Engineer: A methionine on one of the target's strands sits where the binder's helices and strands converge. The target is a Klebsiella glycosyltransferase family 2 protein, possibly just one domain, and the design is a 73-residue minibinder.

Target: MMLLSIIIPCYNCESNIEKLLLSIKEQLNETVQLVLINDGSWDATHDIITKFTSDNPSIKIKYINSIKQGAAKARSTGLNYAEGDYVFFCDSDDMISANFISVFTELSNDKPDMIYFCSTVLDSQGNRFK

Starting binder: SKVRERRKEKFLEMMDYLDSLEEHDAGIAFRLKPDDEDPPPRFYEIPPSEEEEEFSEEQQEIFERMKAIMERR

Folding the sequences together gives this model.
């Protein structure tokens, strides 16, 4: 049973994507799925994603590698592959706070239709929650 | 189901709205699989930190827009 699908549209994000994936990795559990959509990158994005996937076989990852179709289409594609009761979009140049999954999981027990997080997403320099 | 597809459309609309803003720090976890086919929406808000229990005017405006999209029939 999947509780949450984190959807990450990726385009030419070789300088950011590994940091994002590492920020998520330490808090993942078996109820969380990653959905990664590579939207036709020509840089090392694909290679970084496939190495991360290979290095972390226990993480539930759905990776879609496609020709470039634009961010809106990438998000729509990610939604079609999401298996979680909840979905959460994350940009490839952001970071997610270390307590995001634990806070989300606790709040999801009441089965709200939407959970709005202020400042859950960090910039590329890691600024936000203390 | 039709509820699930309708919710996907609403969620994509919320993301388009966020993309239209110059700056935002909003994150949304959104439920695609409700317990029944068309329940009244329920909303939770998480403030920026435990020491700051109030949203800024900009954060409140974003939240109210997302509620409006979700509540629309």
């Amino acid at each position: 049973m999947m509780l949450l699908s984190i959807i990450i549209p990726c385009y030419n994000c070789e300088s950011n994507i590994e940091k994002l994936l590492l920020s998520i990795k330490e808090q993942l559990n078996e109820t969380v799925q990653l959905v990664l959509i590579n939207d036709g990158s020509w840089d090392a994005t694909h290679d970084i994603i496939t190495k991360f996937t290979s290095d972390n076989p226990s993480i539930k990852i759905k990776y879609i590698n496609s020709i470039k179709q634009g961010a809106a289409k990438a998000r729509s594609t990610g939604l079609n592959y999401a298996e979680g009761d909840y979905v959460f979009f994350c940009d490839s140049d952001d970071m997610i706070s270390a307590n995001f999954i634990s806070v989300f999981t606790e709040l999801s027990n009441d089965k709200p239709d939407m959970i709005y997080f202020c400042s859950t997403v960090l910039d590329s320099q890691g600024n936000r929650f203390k | 189901s039709k509820v699930r597809e309708r919710r996907k459309e609403k969620f994509l609309e919320m993301m388009d709205y966020l993309d239209s803003l110059e700056e935002h720090d909003a994150g949304i976890a959104f439920r695609l699989k409700p317990d029944d086919e068309d329940p009244p929406p329920r909303f939770y808000e998480i403030p920026p930190s435990e020491e700051e229990e109030e949203f800024s005017e900009e954060q409140q405006e974003i939240f109210e827009r997302m509620k409006a999209i979700m509540e629309r029939r």

How do they fit together?

Analyst: That methionine is M114. The binder's two strands form backbone hydrogen bonds along the target segment carrying it, the first helix lies against target R75, L79 and F89, and the second covers Y116. All structures and outcomes here are model predictions, so experiments might show different effects on binding.

Engineer: Binder I46, in the second strand, rests against target L107 and F117. What does I46E do?

Analyst: It is predicted to impair binding. Glutamate keeps the F117 contact and hydrogen-bonds to target C118 and S119, but leaves L107. Those bonds probably fail to repay the cost of putting a charge on a hydrophobic patch.

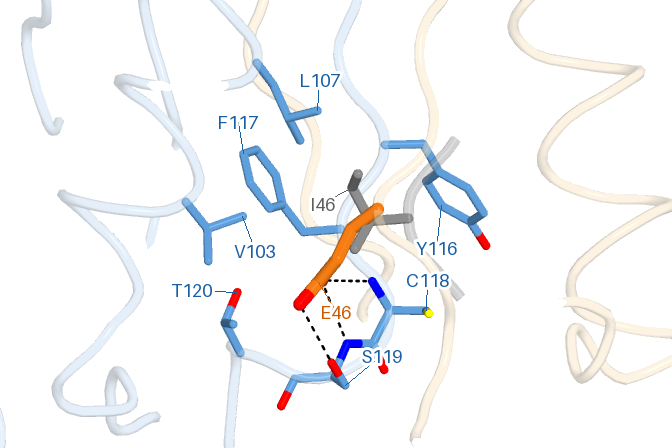
I46E near target L107, F117 and S119, with the old side chain gray, the new one orange and target residues blue. Throughout, dashed lines are the polar contacts of just the one model drawn; the text goes by what most predictions agree on, which may be fewer bonds.

Engineer: In the first helix, L12 touches target R75, S76 and L79. How about L12F?

Analyst: Predicted binding is greatly reduced. Phenylalanine reaches the same residues, but binder F11 loses target L79, while binder M15 and D16 lose R75. The ring may be too bulky to let the helix settle.

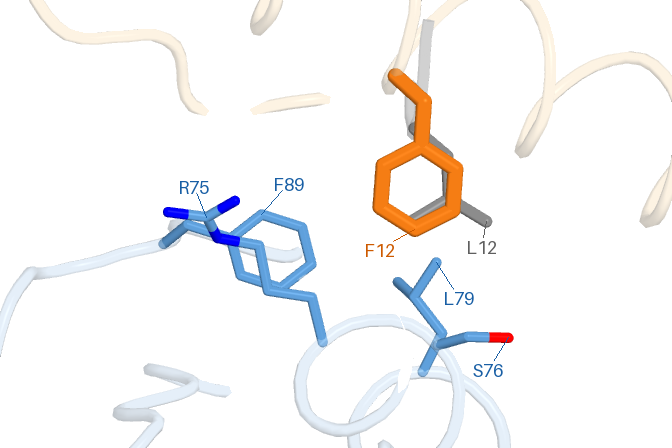
L12F beside target R75, S76 and L79.

Engineer: And R4W+I46F? Binder R4 hydrogen-bonds to the backbone of target A82, and I46 meets L107 and F117.

Analyst: This variant underperforms in silico. Tryptophan finds no lasting partner, while phenylalanine keeps the old contacts and adds target V103. Either the lost hydrogen bond or the added bulk could be responsible.

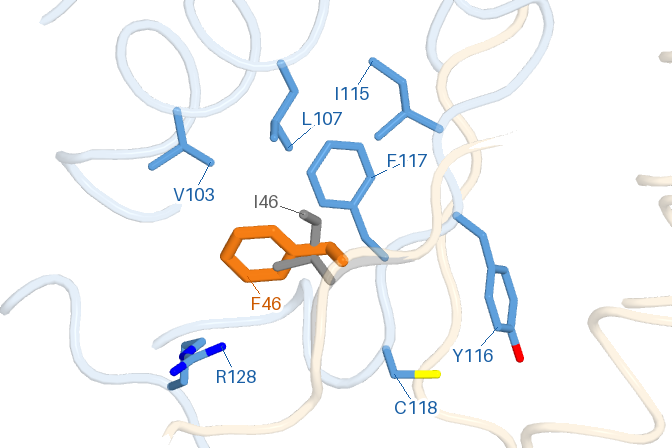
I46F among target V103, L107 and F117.

Engineer: L12Y+Y44F changes the helix leucine facing target L79 and a second-strand tyrosine that touches target L107 and P112 and hydrogen-bonds to D110. What happens?

Analyst: It is expected to be a much weaker binder. No reliable bound arrangement emerges, so its contacts are unknown. Given L12F, a ring at position 12 is a plausible cause, though Y44F may contribute.

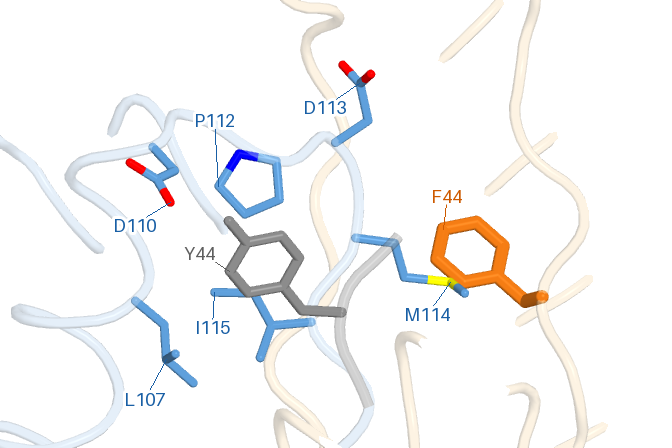
Y44F near target L107, D110 and P112, with the variant laid onto the earlier design's pose.

Engineer: Binder loop residue L32 leans on target V87 and pairs with the backbone of D85. How does L32K fare?

Analyst: The edit is predicted to be damaging. Lysine retains both contacts and adds a hydrogen bond to the target's A82 backbone. Packing shifts, with the first strand gaining contacts while binder F11 and M14 lose some. A charge beside V87 may disturb this nonpolar junction.

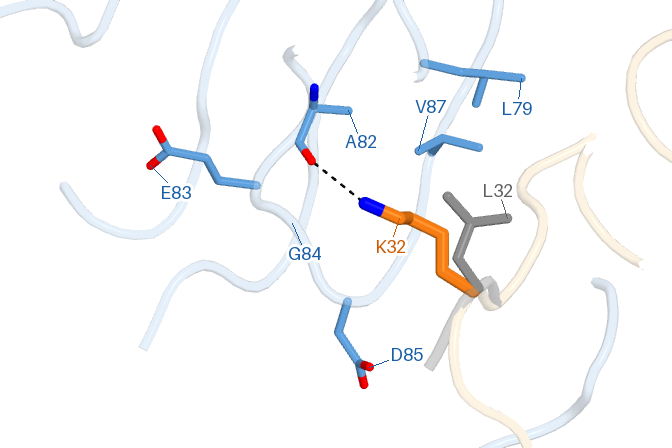
L32K beside target A82, D85 and V87.

Engineer: What about I28K+Y44H? I28, in the first strand, touches target M114, and Y44 lies against L107 and P112.

Analyst: The pair is predicted to impair binding severely, and the binder cannot be placed with confidence. Burying a lysine against methionine could be costly, but its effect cannot be separated from the histidine's.

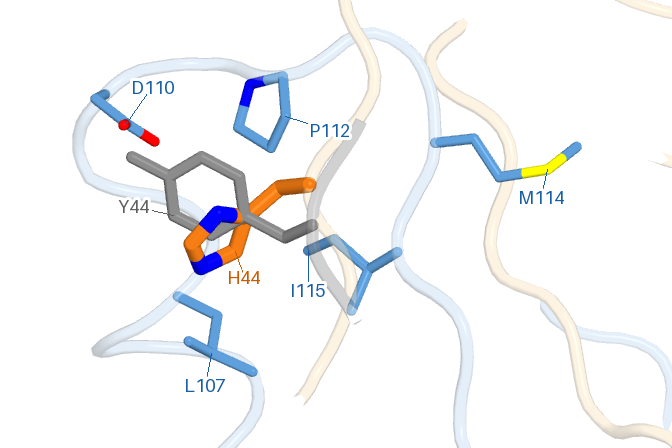
Y44H with target L107, D110 and P112.

Engineer: Consider L12F+R31Y+F43M. L12 faces target L79, first-strand R31 contacts Y86, K111 and D113, and second-strand F43 meets M114.

Analyst: This variant underperforms by a wide margin in silico, with no trustworthy arrangement to inspect. L12F alone carries a large penalty, so this says little about the other edits.

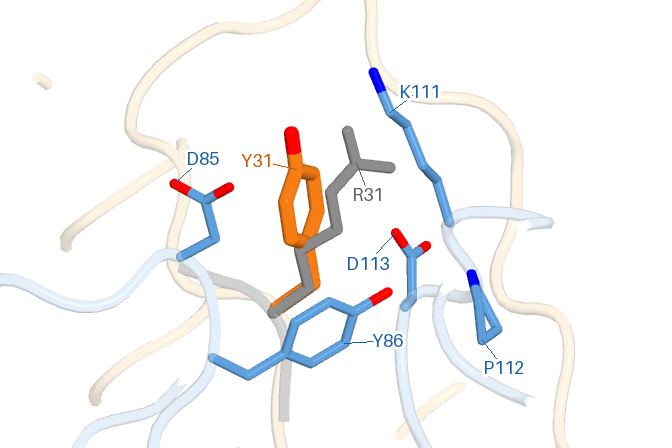
R31Y with target Y86, K111 and D113.

Engineer: First-strand F30 pairs with the backbone of target V87 and touches M114. What comes of F30L?

Analyst: Predicted binding is improved, and this variant replaces the starting design as the current lead. Leucine keeps both interactions, while binder F11, M14 and M70 lose some packing. The contacts do not explain the gain, though a smaller hydrophobic side chain may fit more easily.

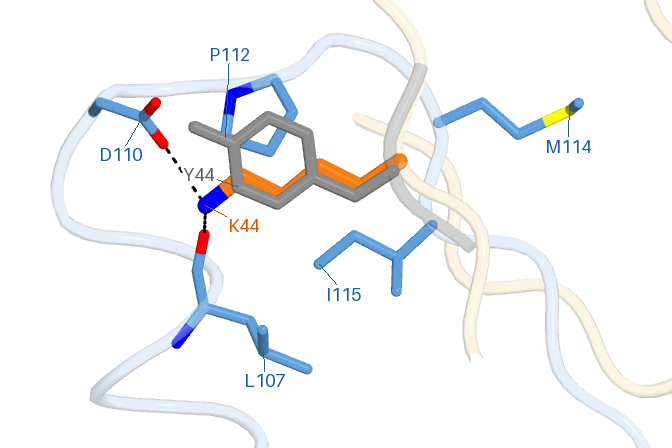
Y44K beside target L107, D110 and P112.

Engineer: Before building on that, go back to the variant that precedes F30L: A29S+Y44K, made from the starting design. First-strand A29 touches target F104, and Y44 hydrogen-bonds to D110.

Analyst: It is expected to be a weaker binder than the start. Serine adds a hydrogen bond to the target's V87 backbone, and lysine forms a salt bridge with D110. Both bring polar groups near hydrophobic residues, where shedding water may cost more than the bonds return. Only F30L carries forward.

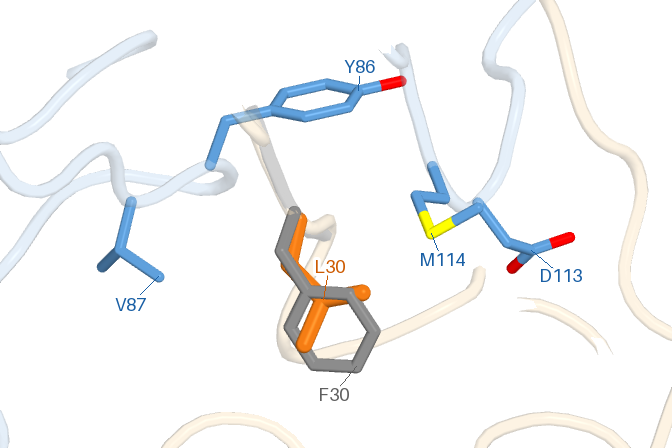
F30L beside target V87 and M114.

Engineer: On the current lead, what does M15Q+R31N+Y44I do? Helix residue M15 touches target R75 and F89, R31 sits near the like-charged K111, and Y44 contacts L107, D110 and P112.

Analyst: Predicted binding is essentially unchanged, so the edits are not kept. Glutamine preserves the helix contacts, and asparagine leaves K111 and hydrogen-bonds to target Y86. Isoleucine holds L107 and P112 without bonding to D110. That bond seems dispensable, although opposing effects could be cancelling.

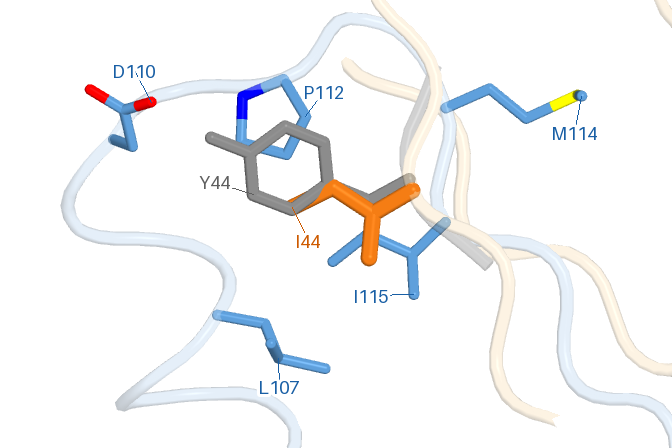
Y44I near target L107, D110 and P112.

Engineer: K33Q+P48L alters the binder's loops, where K33 grazes target D85 and P48 rests on C118. What is the result?

Analyst: The pair is predicted to be tolerated, and the current lead stays. Glutamine has no stable contact, while leucine reaches target F100, V103, F117 and T120. The wider hydrophobic coverage brings no net gain, perhaps because the loop loses proline's rigidity.

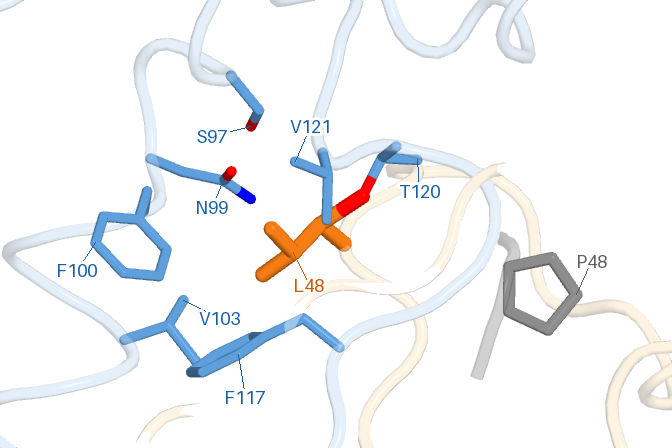
P48L near target F100, V103 and F117, with the old binder laid onto the new pose.

Engineer: And A26Y+S49T? First-strand A26 sits against target Y116, and loop residue S49 brushes R128.

Analyst: Predicted binding is reduced. Tyrosine gains no partner beyond Y116, threonine makes no steady contact, and binder D16 loses its salt bridge to target R75. Position 26 may have little room for a ring, but neither edit is seen alone.

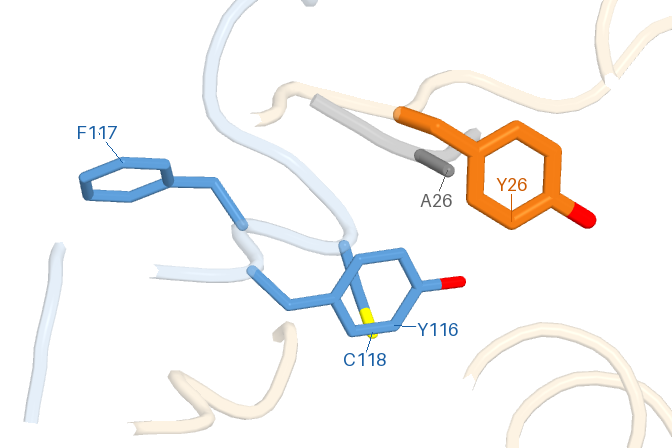
A26Y beside target Y116, F117 and C118.

Engineer: In the second strand, F43 covers target M114 and I46 covers L107 and F117. How does F43Y+I46V compare?

Analyst: It outperforms the current lead in silico, and both edits carry forward. Tyrosine stays on M114. Valine trades L107 for V103, keeps F117 and adds a backbone hydrogen bond to target C118, while the first helix gains packing. The strand may seat better with valine, though the credit could belong to either edit.

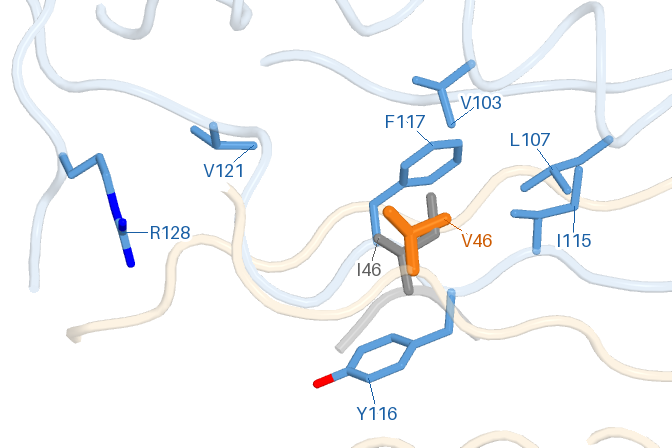
I46V among target V103, L107 and F117.

Engineer: Binder R42 pairs with the backbone of target D113 and M114, and also hydrogen-bonds to that of D110 and K111. Does R42K matter?

Analyst: Predicted binding is about the same, so arginine stays. Lysine loses the K111 bond but keeps the rest. Much of this position's grip runs through its backbone, which probably makes a similar side chain acceptable.

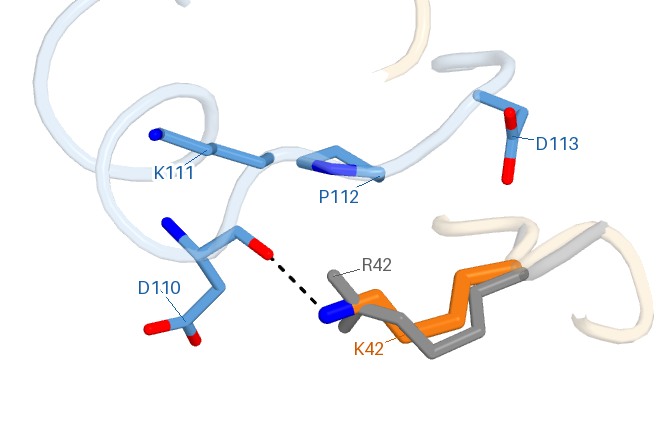
R42K near target D110, K111 and D113.

Engineer: What of A29I+Y44I+E45G? A29 touches target F104, Y44 spans L107, D110, P112 and I115, and its strand neighbor E45 only skims Y116.

Analyst: The combination is predicted to be advantageous and becomes the current lead. I29 extends into an aromatic pocket formed by target Y86, F88, F100, F104 and F117. I44 retains L107 and P112, and G45 remains marginal. Filling that pocket with a strand-favoring hydrophobic residue is the likeliest reason, although no variant isolates it.

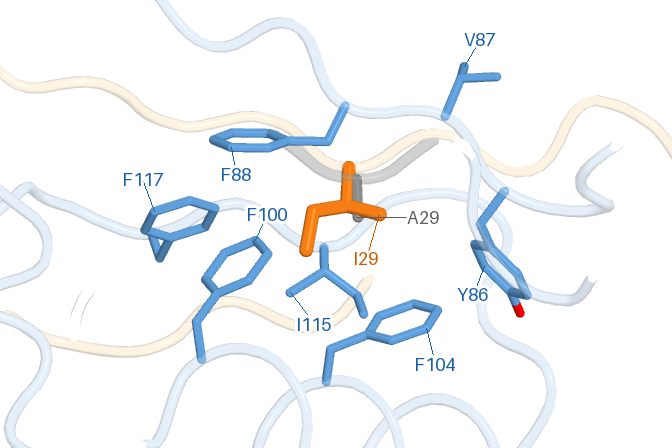
A29I amid target Y86, F88, F100, F104 and F117.

Engineer: Binder Y43 now lies on target M114. What does Y43I change?

Analyst: It is predicted to be tolerated, without displacing the current lead. Isoleucine also contacts M114, and polar contacts appear elsewhere, including a salt bridge from binder R31 to target D113. An aromatic ring appears unnecessary here.

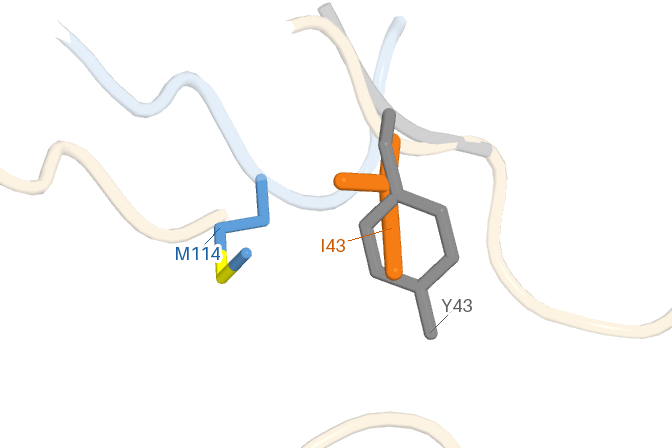
Y43I beside target M114.

Engineer: How about K33F+P47F+M70F? In the loops, K33 grazes target D85 and P47 has no regular partner. M70, in the second helix, lightly touches D113 and M114.

Analyst: Predicted binding is roughly unchanged, and none is adopted. F33 engages D85, F70 settles against D113 and M114, and F47 stays unengaged. Meanwhile binder R7 and P41 lose packing on D113, and F63 on M114, so the new contacts may simply replace old ones.

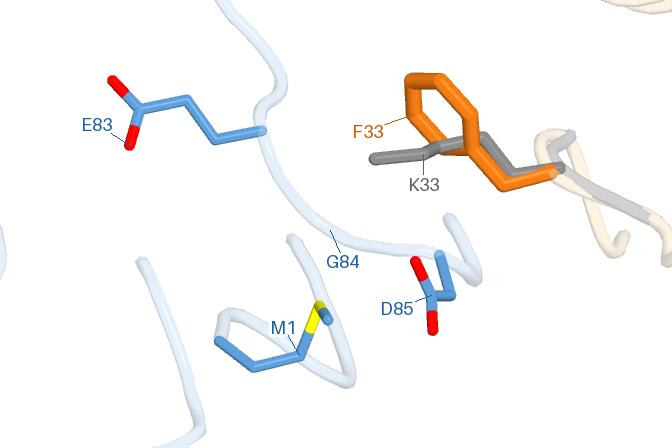
K33F near target E83, G84 and D85.

Engineer: Binder I28 sits against target M114. What happens with I28V?

Analyst: It performs on a par with the current lead in silico, so isoleucine stays. Valine still reaches M114, and binder M70 gains contact with target D113. The shorter branched side chain apparently supplies enough hydrophobic surface.

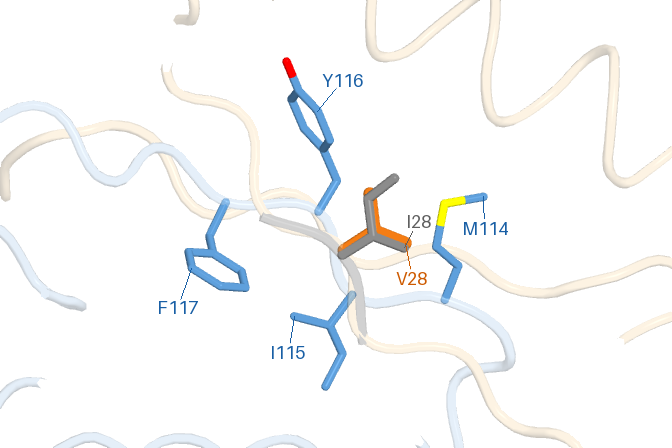
I28V beside target M114 and Y116.

Engineer: Which design comes out best overall?

Analyst: The one carrying A29I+F30L+F43Y+Y44I+E45G+I46V. It is expected to be a much stronger binder than the start, and its interface is predicted with confidence.

Final binder: SKVRERRKEKFLEMMDYLDSLEEHDAGIILRLKPDDEDPPPRYIGVPPSEEEEEFSEEQQEIFERMKAIMERR

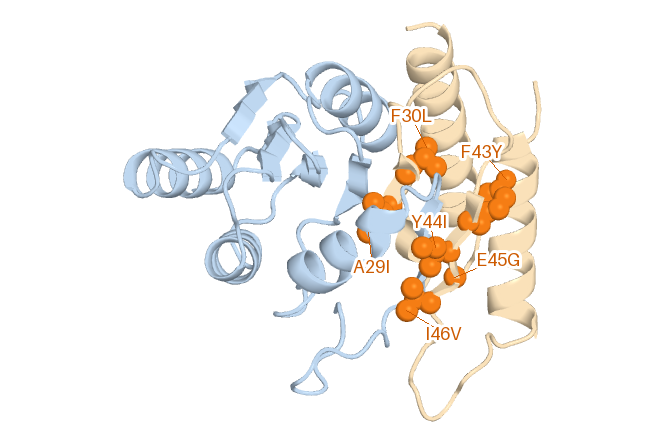
The final complex, with the target pale blue, the binder pale orange and side chains that differ from the start as orange spheres.

Engineer: So what does this target want from a binder?

Analyst: The predictions favor strands that pair with the target's backbone at D85, V87 and from D113 to F117, carrying hydrophobic side chains of moderate size. Leucine at binder position 30, against target M114, is the only gain traced to a single edit. Combined edits support isoleucine at 29 in the aromatic pocket, isoleucine at 44 against L107 and P112, and valine at 46 against F117. Around M114, binder position 28 accepts isoleucine or valine, and 43 accepts tyrosine or isoleucine. Position 42 takes arginine or lysine.

They also favor keeping leucine at binder positions 12 and 32, and avoiding a ring at 12, lysine at 32 and glutamate at 46. Less certainly, they disfavor bulk at 26 and polar residues at 28 and 29. Extra hydrogen bonds bring no predicted benefit when they come from placing charges on this target's hydrophobic patches.